# Swaps in a minibinder against a Dinghuibacter receiver domain

The site on this response regulator receiver domain-containing protein from Dinghuibacter posed a mixed chemical problem: leucines and phenylalanines lay among acidic, basic and polar side chains. A binder had to cover the greasy surface while accommodating its charged neighbours. All structures and binding effects here were computed, and none was measured.

Target sequence: MKKVLVIDDEVDFCLLMKQFLQRKGYAVEIAHTLAEGLDKLQEYHPDLVFLDNNLPDGTGWEMAFSLMRLHPKLKINLISAFKNLMTPVDSQQVRVLEKPVSFSALEAYLY

Starting 74-residue binder: PLKSIIRRAFRVNGLDPQDERDLLGLADLARSEGSRAWTRAILKQLLAWAEASGVDTDEAKEVIAEIRRLIPQN

Structure prediction before any mutation:
Amino acid sequence: MKKVLVIDDEVDFCLLMKQFLQRKGYAVEIAHTLAEGLDKLQEYHPDLVFLDNNLPDGTGWEMAFSLMRLHPKLKINLISAFKNLMTPVDSQQVRVLEKPVSFSALEAYLY
Amino acid sequence: PLKSIIRRAFRVNGLDPQDERDLLGLADLARSEGSRAWTRAILKQLLAWAEASGVDTDEAKEVIAEIRRLIPQN
Repeated sequence: MKKVLVIDDEVDFCLLMKQFLQRKGYAVEIAHTLAEGLDKLQEYHPDLVFLDNNLPDGTGWEMAFSLMRLHPKLKINLISAFKNLMTPVDSQQVRVLEKPVSFSALEAYLY
Repeated sequence: PLKSIIRRAFRVNGLDPQDERDLLGLADLARSEGSRAWTRAILKQLLAWAEASGVDTDEAKEVIAEIRRLIPQN
């Protein structure tokens, strides 16, 4: 079973994401801060992270750069309200999803 | 009324039918669990998609207003 970690401080969105992903057959963990996300990433060993760019303790963009270096097989979906010049261009590891997130777009990045 | 507003919002705003099917499935779960948090999450997502659609007809505005009225406050 593929494992997903969702790092986003909006509780309602996390609830919805968790249920949607579980219905698609994924194991799902939630974190509401970058710090909590990092702890769970080390314990849960997810195959995929959905990472909001705006978090209480920093930006997802900066965490994504660290994760690319430290976890080369991890797939990272960075969620942003804006396409912006600070996000990486599409790579094999990092993709950017613009808000509001479409379930059909999200599903394309689950493999 | 949750599924009804979902269907109307998707039709009026021309949203992706696959997203409609997924959201209706989540709405069925919300009804079976009786959860206000699930209902709030679904309606907030529906609102976000409707607002982002860019459709500005009177009917689309009515739909957005109705979604806002249905969102539980707690």

Each variant was built on the incumbent, the best design so far, and compared with it. Swapped residues always belong to the binder, and the partners they touch belong to the target.

## Tyr26, Lys40 and Ile41

Tyrosine went in place of Leu26, which packed on Leu16, Gln19, Phe20 and Phe103. Lysine replaced Arg40 and isoleucine replaced Ala41, both neighbours of Asp12. Predicted binding worsened sharply. No reliable pose emerged, so crowding by the larger side chains was only a possibility.

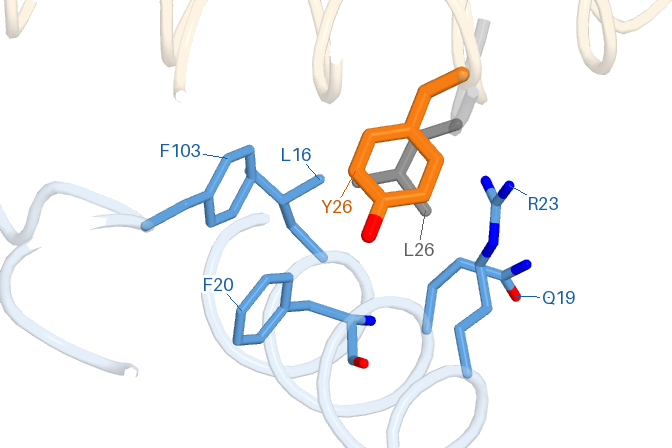
Tyrosine in place of Leu26 near target Leu16, Phe20 and Phe103, with the old side chain gray, the new one orange and target residues blue. The close-ups each come from a single predicted structure, whose polar contacts are dashed; the text follows the consensus of the predictions, so the two can differ.

## His16, Glu22 and Lys40

Histidine replaced Asp16, which hydrogen-bonded to Ser104. Glutamate replaced Asp22 and lysine replaced Arg40, salt-bridge partners of Lys24 and Asp12 respectively. For predicted binding, the set was neutral, and the incumbent stayed. Glu22 paired with Arg23 instead, while Lys40 touched Asp12 without a bridge. His16 rested on Ser104, which gained a hydrogen bond from binder Asp19. These polar pairings seemed partly interchangeable.

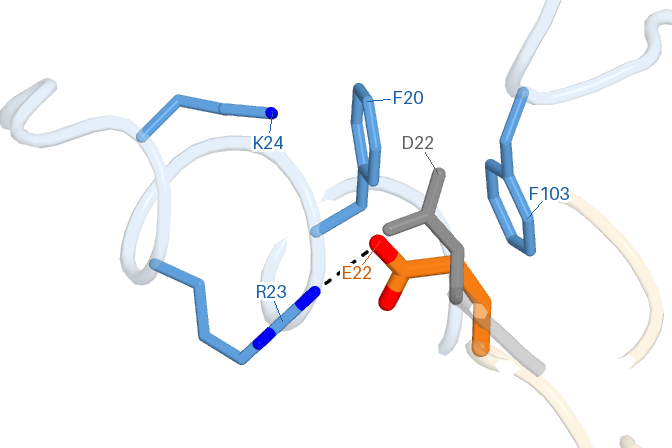
Glutamate in place of Asp22, with target Phe20, Arg23, Lys24 and Phe103.

## Val26, Lys45 and Tyr48

This variant put valine in place of Leu26, lysine in place of Gln45, both of which had contacted Leu16, and tyrosine in place of Ala48, which grazed Pro100. It was predicted to perform far worse than the incumbent. Its placement was uncertain; shortened packing, buried charge or added bulk could each have contributed.

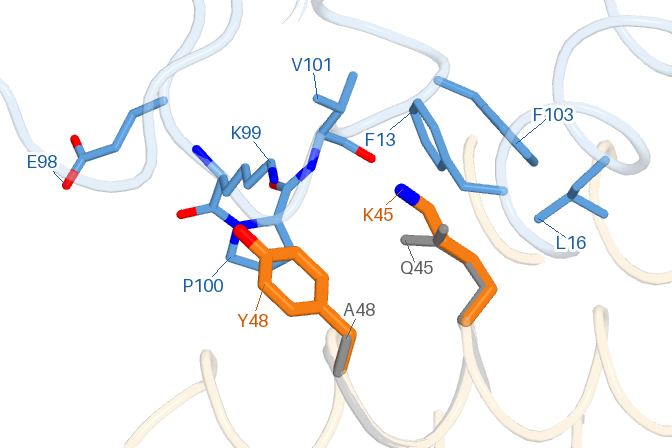
Lys45 and Tyr48 laid onto the earlier pose, near target Leu16, Pro100 and Phe103.

## Gly22 and Ala23

Glycine replaced Asp22 and alanine replaced Leu23, both of which lay against Phe103. Modelled binding fell steeply, with no dependable pose. Trimming both probably uncovered that ring, and glycine may have loosened the binder's second helix.

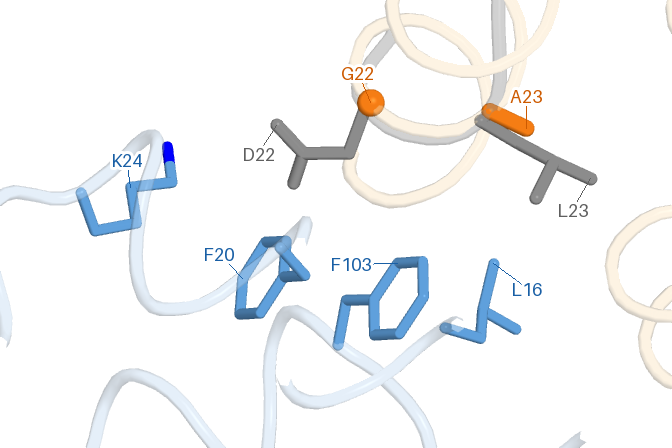
Gly22 and Ala23 laid onto the earlier pose, near target Phe20 and Phe103.

## Glu19 and Val40

Glutamate went in place of Asp19, which hydrogen-bonded to the backbone of Phe103 and Ser104, and valine in place of Arg40, the partner of Asp12. The pair was strongly detrimental to predicted binding. No convincing complex formed, and the effects of lengthening the acid and removing the positive charge could not be separated.

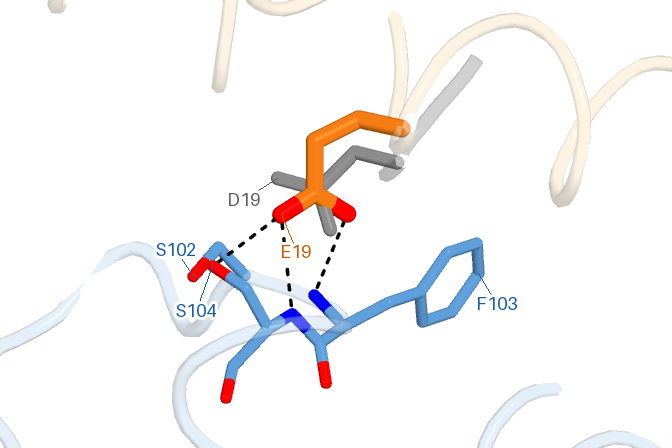
Glutamate in place of Asp19, with target Ser102, Phe103 and Ser104.

## Tyr18, Met26 and Phe38

Tyrosine replaced Gln18, which scarcely reached Lys24 and Ser104. Methionine replaced Leu26 on the hydrophobic patch, and phenylalanine replaced Trp38 over Leu15 and Gln19. The variant outperformed the incumbent in the prediction and succeeded it. Tyr18 packed on Ser104 and Glu107 and hydrogen-bonded to the latter, Met26 traded Gln19 for Arg23, and Phe38 kept its predecessor's partners. Tyrosine's added reach was a plausible contributor, though never isolated.

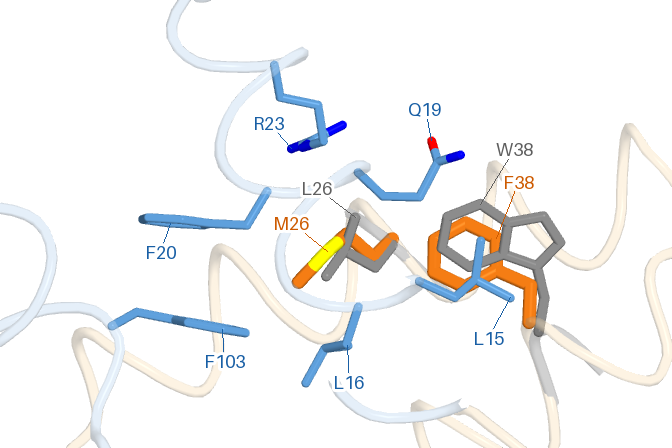
Met26 and Phe38 in place of leucine and tryptophan, with target Leu15, Leu16, Phe20 and Phe103.

## Lys18, Leu42 and Arg44

Lysine went in place of Tyr18, the partner of Glu107; leucine in place of Ile42, which brushed Leu16; and arginine in place of Lys44, which bridged to Asp12. Predicted binding held, and the incumbent remained. Lys18 found no steady partner, Leu42 packed on Leu16 and Arg44 kept the bridge. Either the tyrosine was dispensable or the other swaps compensated.

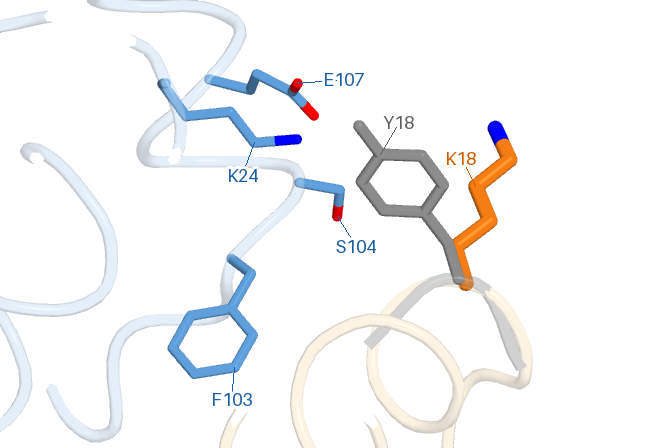
Lysine in place of Tyr18, with target Lys24, Ser104 and Glu107.

## Tyr38, Lys40 and Met49

Tyrosine replaced Phe38 beside Leu15 and Gln19, and lysine replaced Arg40 at Asp12. Methionine replaced Trp49, which covered the loop from Pro100 to Phe103 and hydrogen-bonded to the Val101 backbone. The combination was highly detrimental to computed binding and yielded no trustworthy pose. Lys40 had been tolerated before, and methionine lacks the indole's breadth and NH donor, making it the likeliest culprit.

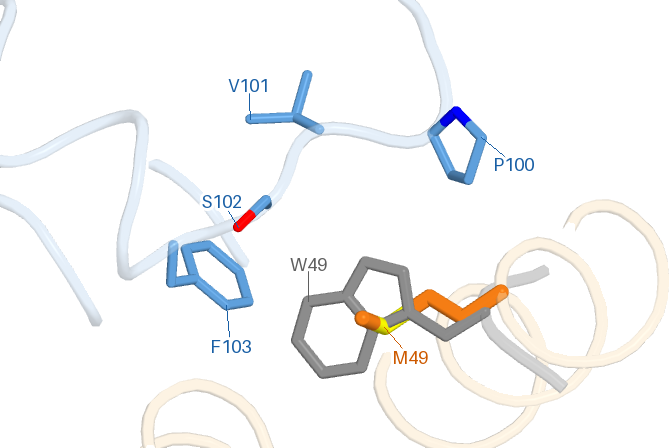
Methionine in place of Trp49, with target Pro100, Val101, Ser102 and Phe103.

## Leu19, Asn40 and Ile41

Leucine went in place of the backbone-binding Asp19, with asparagine for Arg40 and isoleucine for Ala41 opposite Asp12. The variant was predicted to perform far below the incumbent. It could not be placed with confidence, perhaps because leucine accepts no hydrogen bonds and asparagine forms no salt bridge.

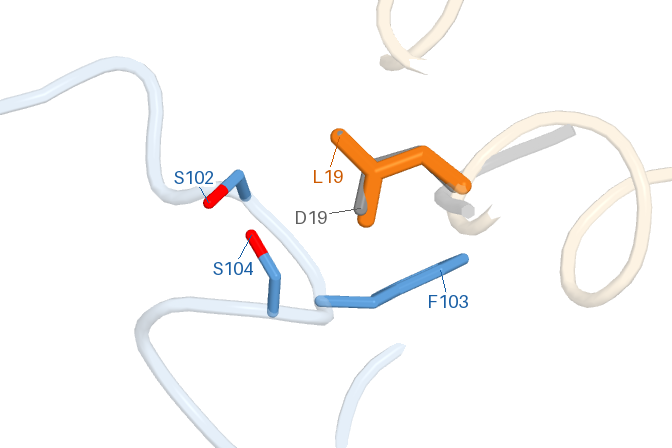
Leu19 laid onto the earlier pose, with target Ser102, Phe103 and Ser104.

## Lys26, Val37 and Leu38

Lysine replaced Met26, which touched Leu16, Phe20, Arg23 and Phe103. Valine replaced Ala37, marginally near Asp12 and Leu15, and leucine replaced Phe38 over Leu15 and Gln19. Expected binding worsened greatly. Contacts at 37 and 38 were unchanged, but Lys26 left both phenylalanines and sat near the like-charged Arg23. Binder Asp22 also lost its partners. Tyr18 gained some, yet the charge at 26 probably disrupted the central packing.

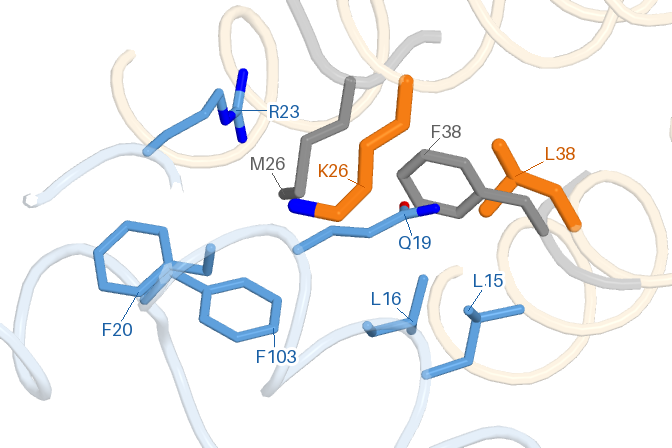
Lys26 and Leu38 in place of methionine and phenylalanine, with target Leu15, Leu16, Phe20 and Arg23.

## Arg18, His45 and Leu49

Arginine went in place of Tyr18, by Ser104 and Glu107. Histidine replaced Gln45 and leucine replaced Trp49, both hydrogen-bonded to the Val101 backbone. The set was detrimental to predicted binding. Arg18 hardly touched the target, His45 packed on Leu16 and Phe103, and Leu49 reached only Ser102. With the Val101 bonds gone, the hold on the loop had probably weakened.

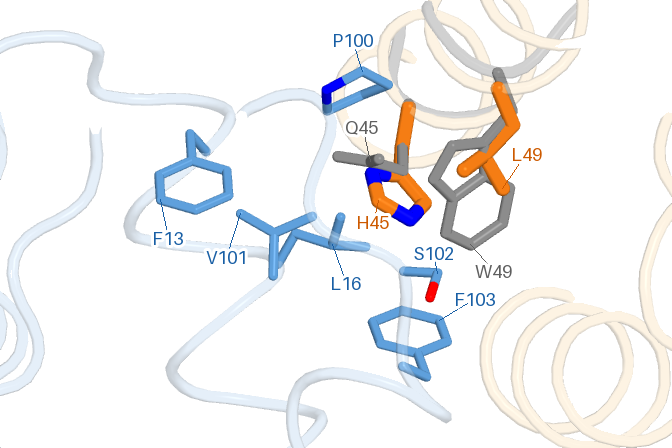
His45 and Leu49 in place of glutamine and tryptophan, with target Leu16 and Pro100 through Phe103.

## Gln29 and Ser44

Glutamine replaced Leu29, which only skimmed Gln19, and serine replaced Lys44, bridged to Asp12. This variant performed better in the prediction and became the incumbent. Gln29 hydrogen-bonded to Gln19 and Arg23, and Ser44 to Asp12. An amide apparently suited this polar rim, and the bridge from 44 was expendable in this setting.

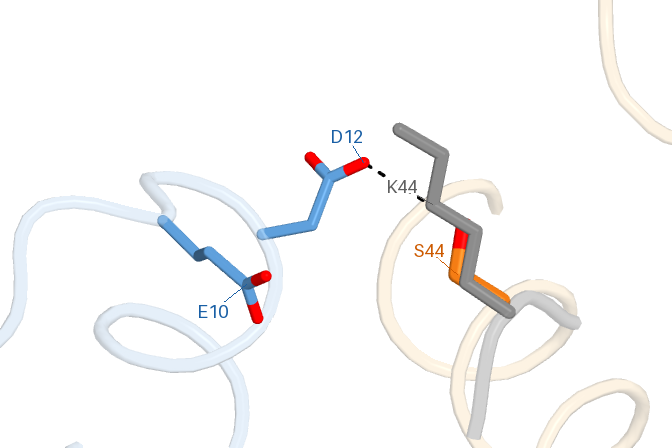
Serine in place of Lys44, with target Glu10 and Asp12.

## Gln18, Arg26 and Phe29

Glutamine went in place of Tyr18, bonded to Glu107; arginine in place of Met26, on the hydrophobic patch; and phenylalanine in place of Gln29, bonded to Gln19 and Arg23. Predicted binding deteriorated badly, leaving no credible pose. As with lysine, a cation at 26 may have been repelled by Arg23, and phenylalanine could not supply the rim's hydrogen bonds.

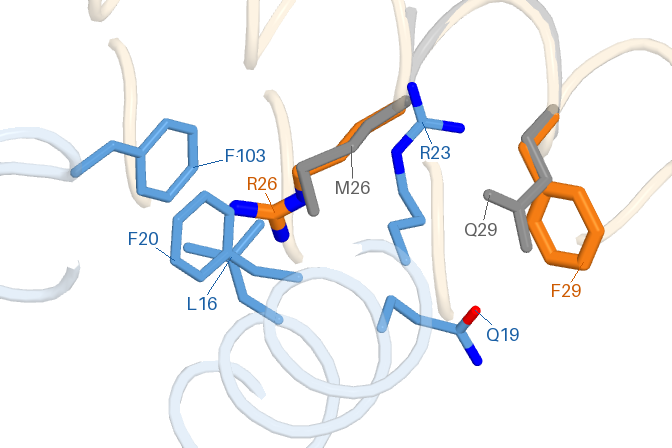
Arg26 and Phe29 laid onto the earlier pose, near target Gln19, Phe20 and Arg23.

## Leu22 and Phe42

Leucine replaced Asp22, which lay on Phe20 and Phe103 and paired with Lys24. Phenylalanine replaced Ile42, at the edge of Leu16. The swaps were severely detrimental to modelled binding. Without a settled pose, the cause stayed open: position 22 may favor polarity, or the ring at 42 may not have fitted.

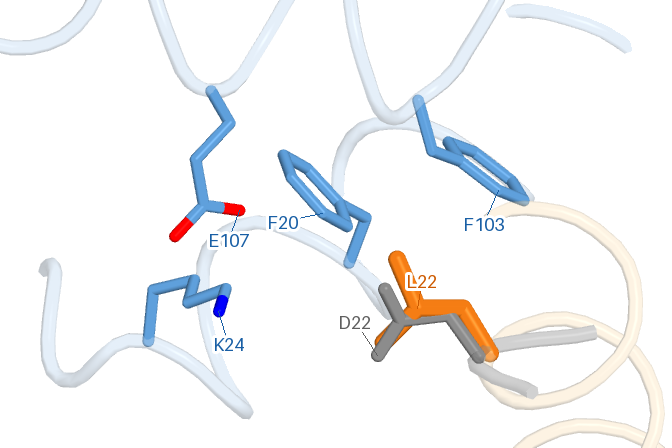
Leucine in place of Asp22, with target Phe20, Lys24, Phe103 and Glu107.

## Trp22, Glu26 and Asn40

Tryptophan went in place of Asp22 and glutamate in place of Met26, both over Phe20 and Phe103, with asparagine for Arg40 at Asp12. The variant was predicted to underperform the incumbent. Trp22 covered both rings, but Glu26 withdrew from them and bridged to Arg23, while Asn40 barely reached Asp12. The new ion pair seemingly did not repay those losses.

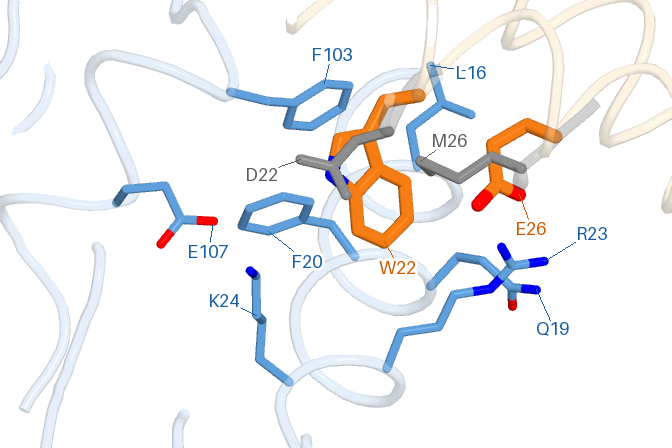
Trp22 and Glu26 in place of aspartate and methionine, with target Phe20, Arg23 and Phe103.

## Asn22, Glu25 and Leu26

Asparagine replaced Asp22, which paired with Lys24 but lay near the like-charged Glu107. Glutamate replaced Gly25, barely in reach of Arg23, and leucine replaced Met26 on the patch. Predicted binding improved, and all three swaps were carried forward. Asn22 and Leu26 stayed on both phenylalanines, Glu25 bridged to Arg23, and binder Tyr18 gained Lys24 and Phe103. Relieving repulsion and pairing with Arg23 without surrendering the packing may both have helped.

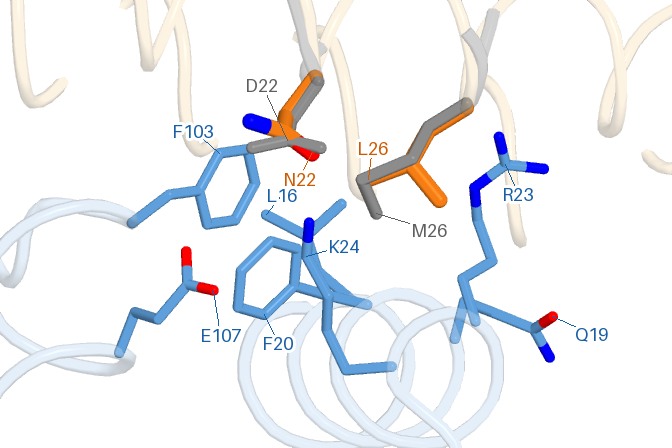
Asn22 and Leu26 in place of aspartate and methionine, with target Phe20, Lys24, Phe103 and Glu107.

## Glu19 and Glu40

Glutamate went in place of both Asp19, bonded to the Phe103 and Ser104 backbone, and Arg40, bridged to Asp12. The pair was heavily detrimental to predicted binding. Glu19 kept the backbone bonds, whereas Glu40 all but lost Asp12, and binder Gln45 and Trp49 loosened at Val101. Charge reversal opposite an acid was the likelier cause, although Glu19 also appeared in an earlier steep loss.

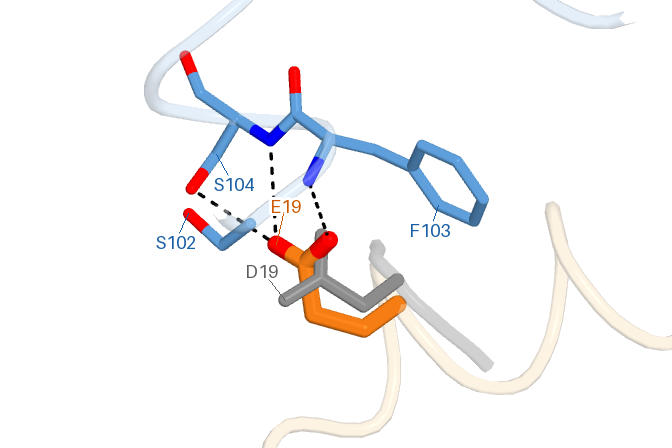
Glutamate in place of Asp19, beside target Ser102, Phe103 and Ser104.

## What the target wanted

The best design carried Tyr18, Asn22, Glu25, Gln29, Phe38 and Ser44, with Leu26 restored. It was predicted to bind far better than the start, through a confidently modelled interface.

Final binder: PLKSIIRRAFRVNGLDPYDERNLLELADQARSEGSRAFTRAILSQLLAWAEASGVDTDEAKEVIAEIRRLIPQN

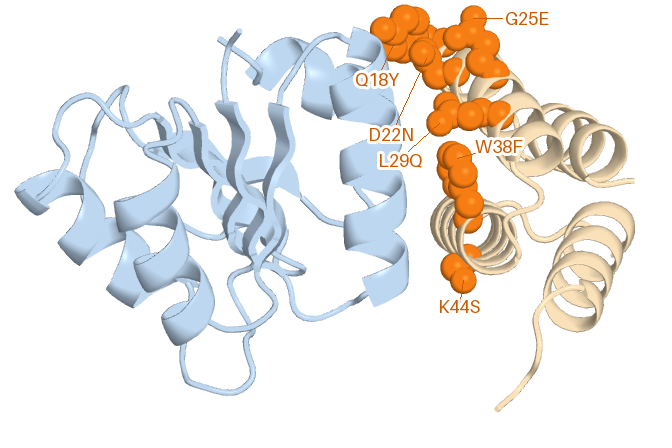
The final complex, with the target pale blue, the binder pale orange and side chains differing from the start as orange spheres.

Since swaps always came in groups, individual preferences remained inferences. At the centre, the predictions favored leucine or methionine at binder position 26, over the target's Phe20 and Phe103, with Leu23 and a polar residue at 22 alongside. Along the target's loop, they favored binder Trp49 and Gln45 bonding to the Val101 backbone, and Asp19 bonding to the backbone just beyond.

Around the rim, the predictions favored a positive residue at binder 40 facing target Asp12, and an acid at 25 and an amide at 29 facing target Arg23. Positions 18 and 44 were more forgiving. They disfavored charge at 26, shrinking Trp49, trimming 22 and 23 together, and combinations that replaced Asp19 or removed the positive charge at 40.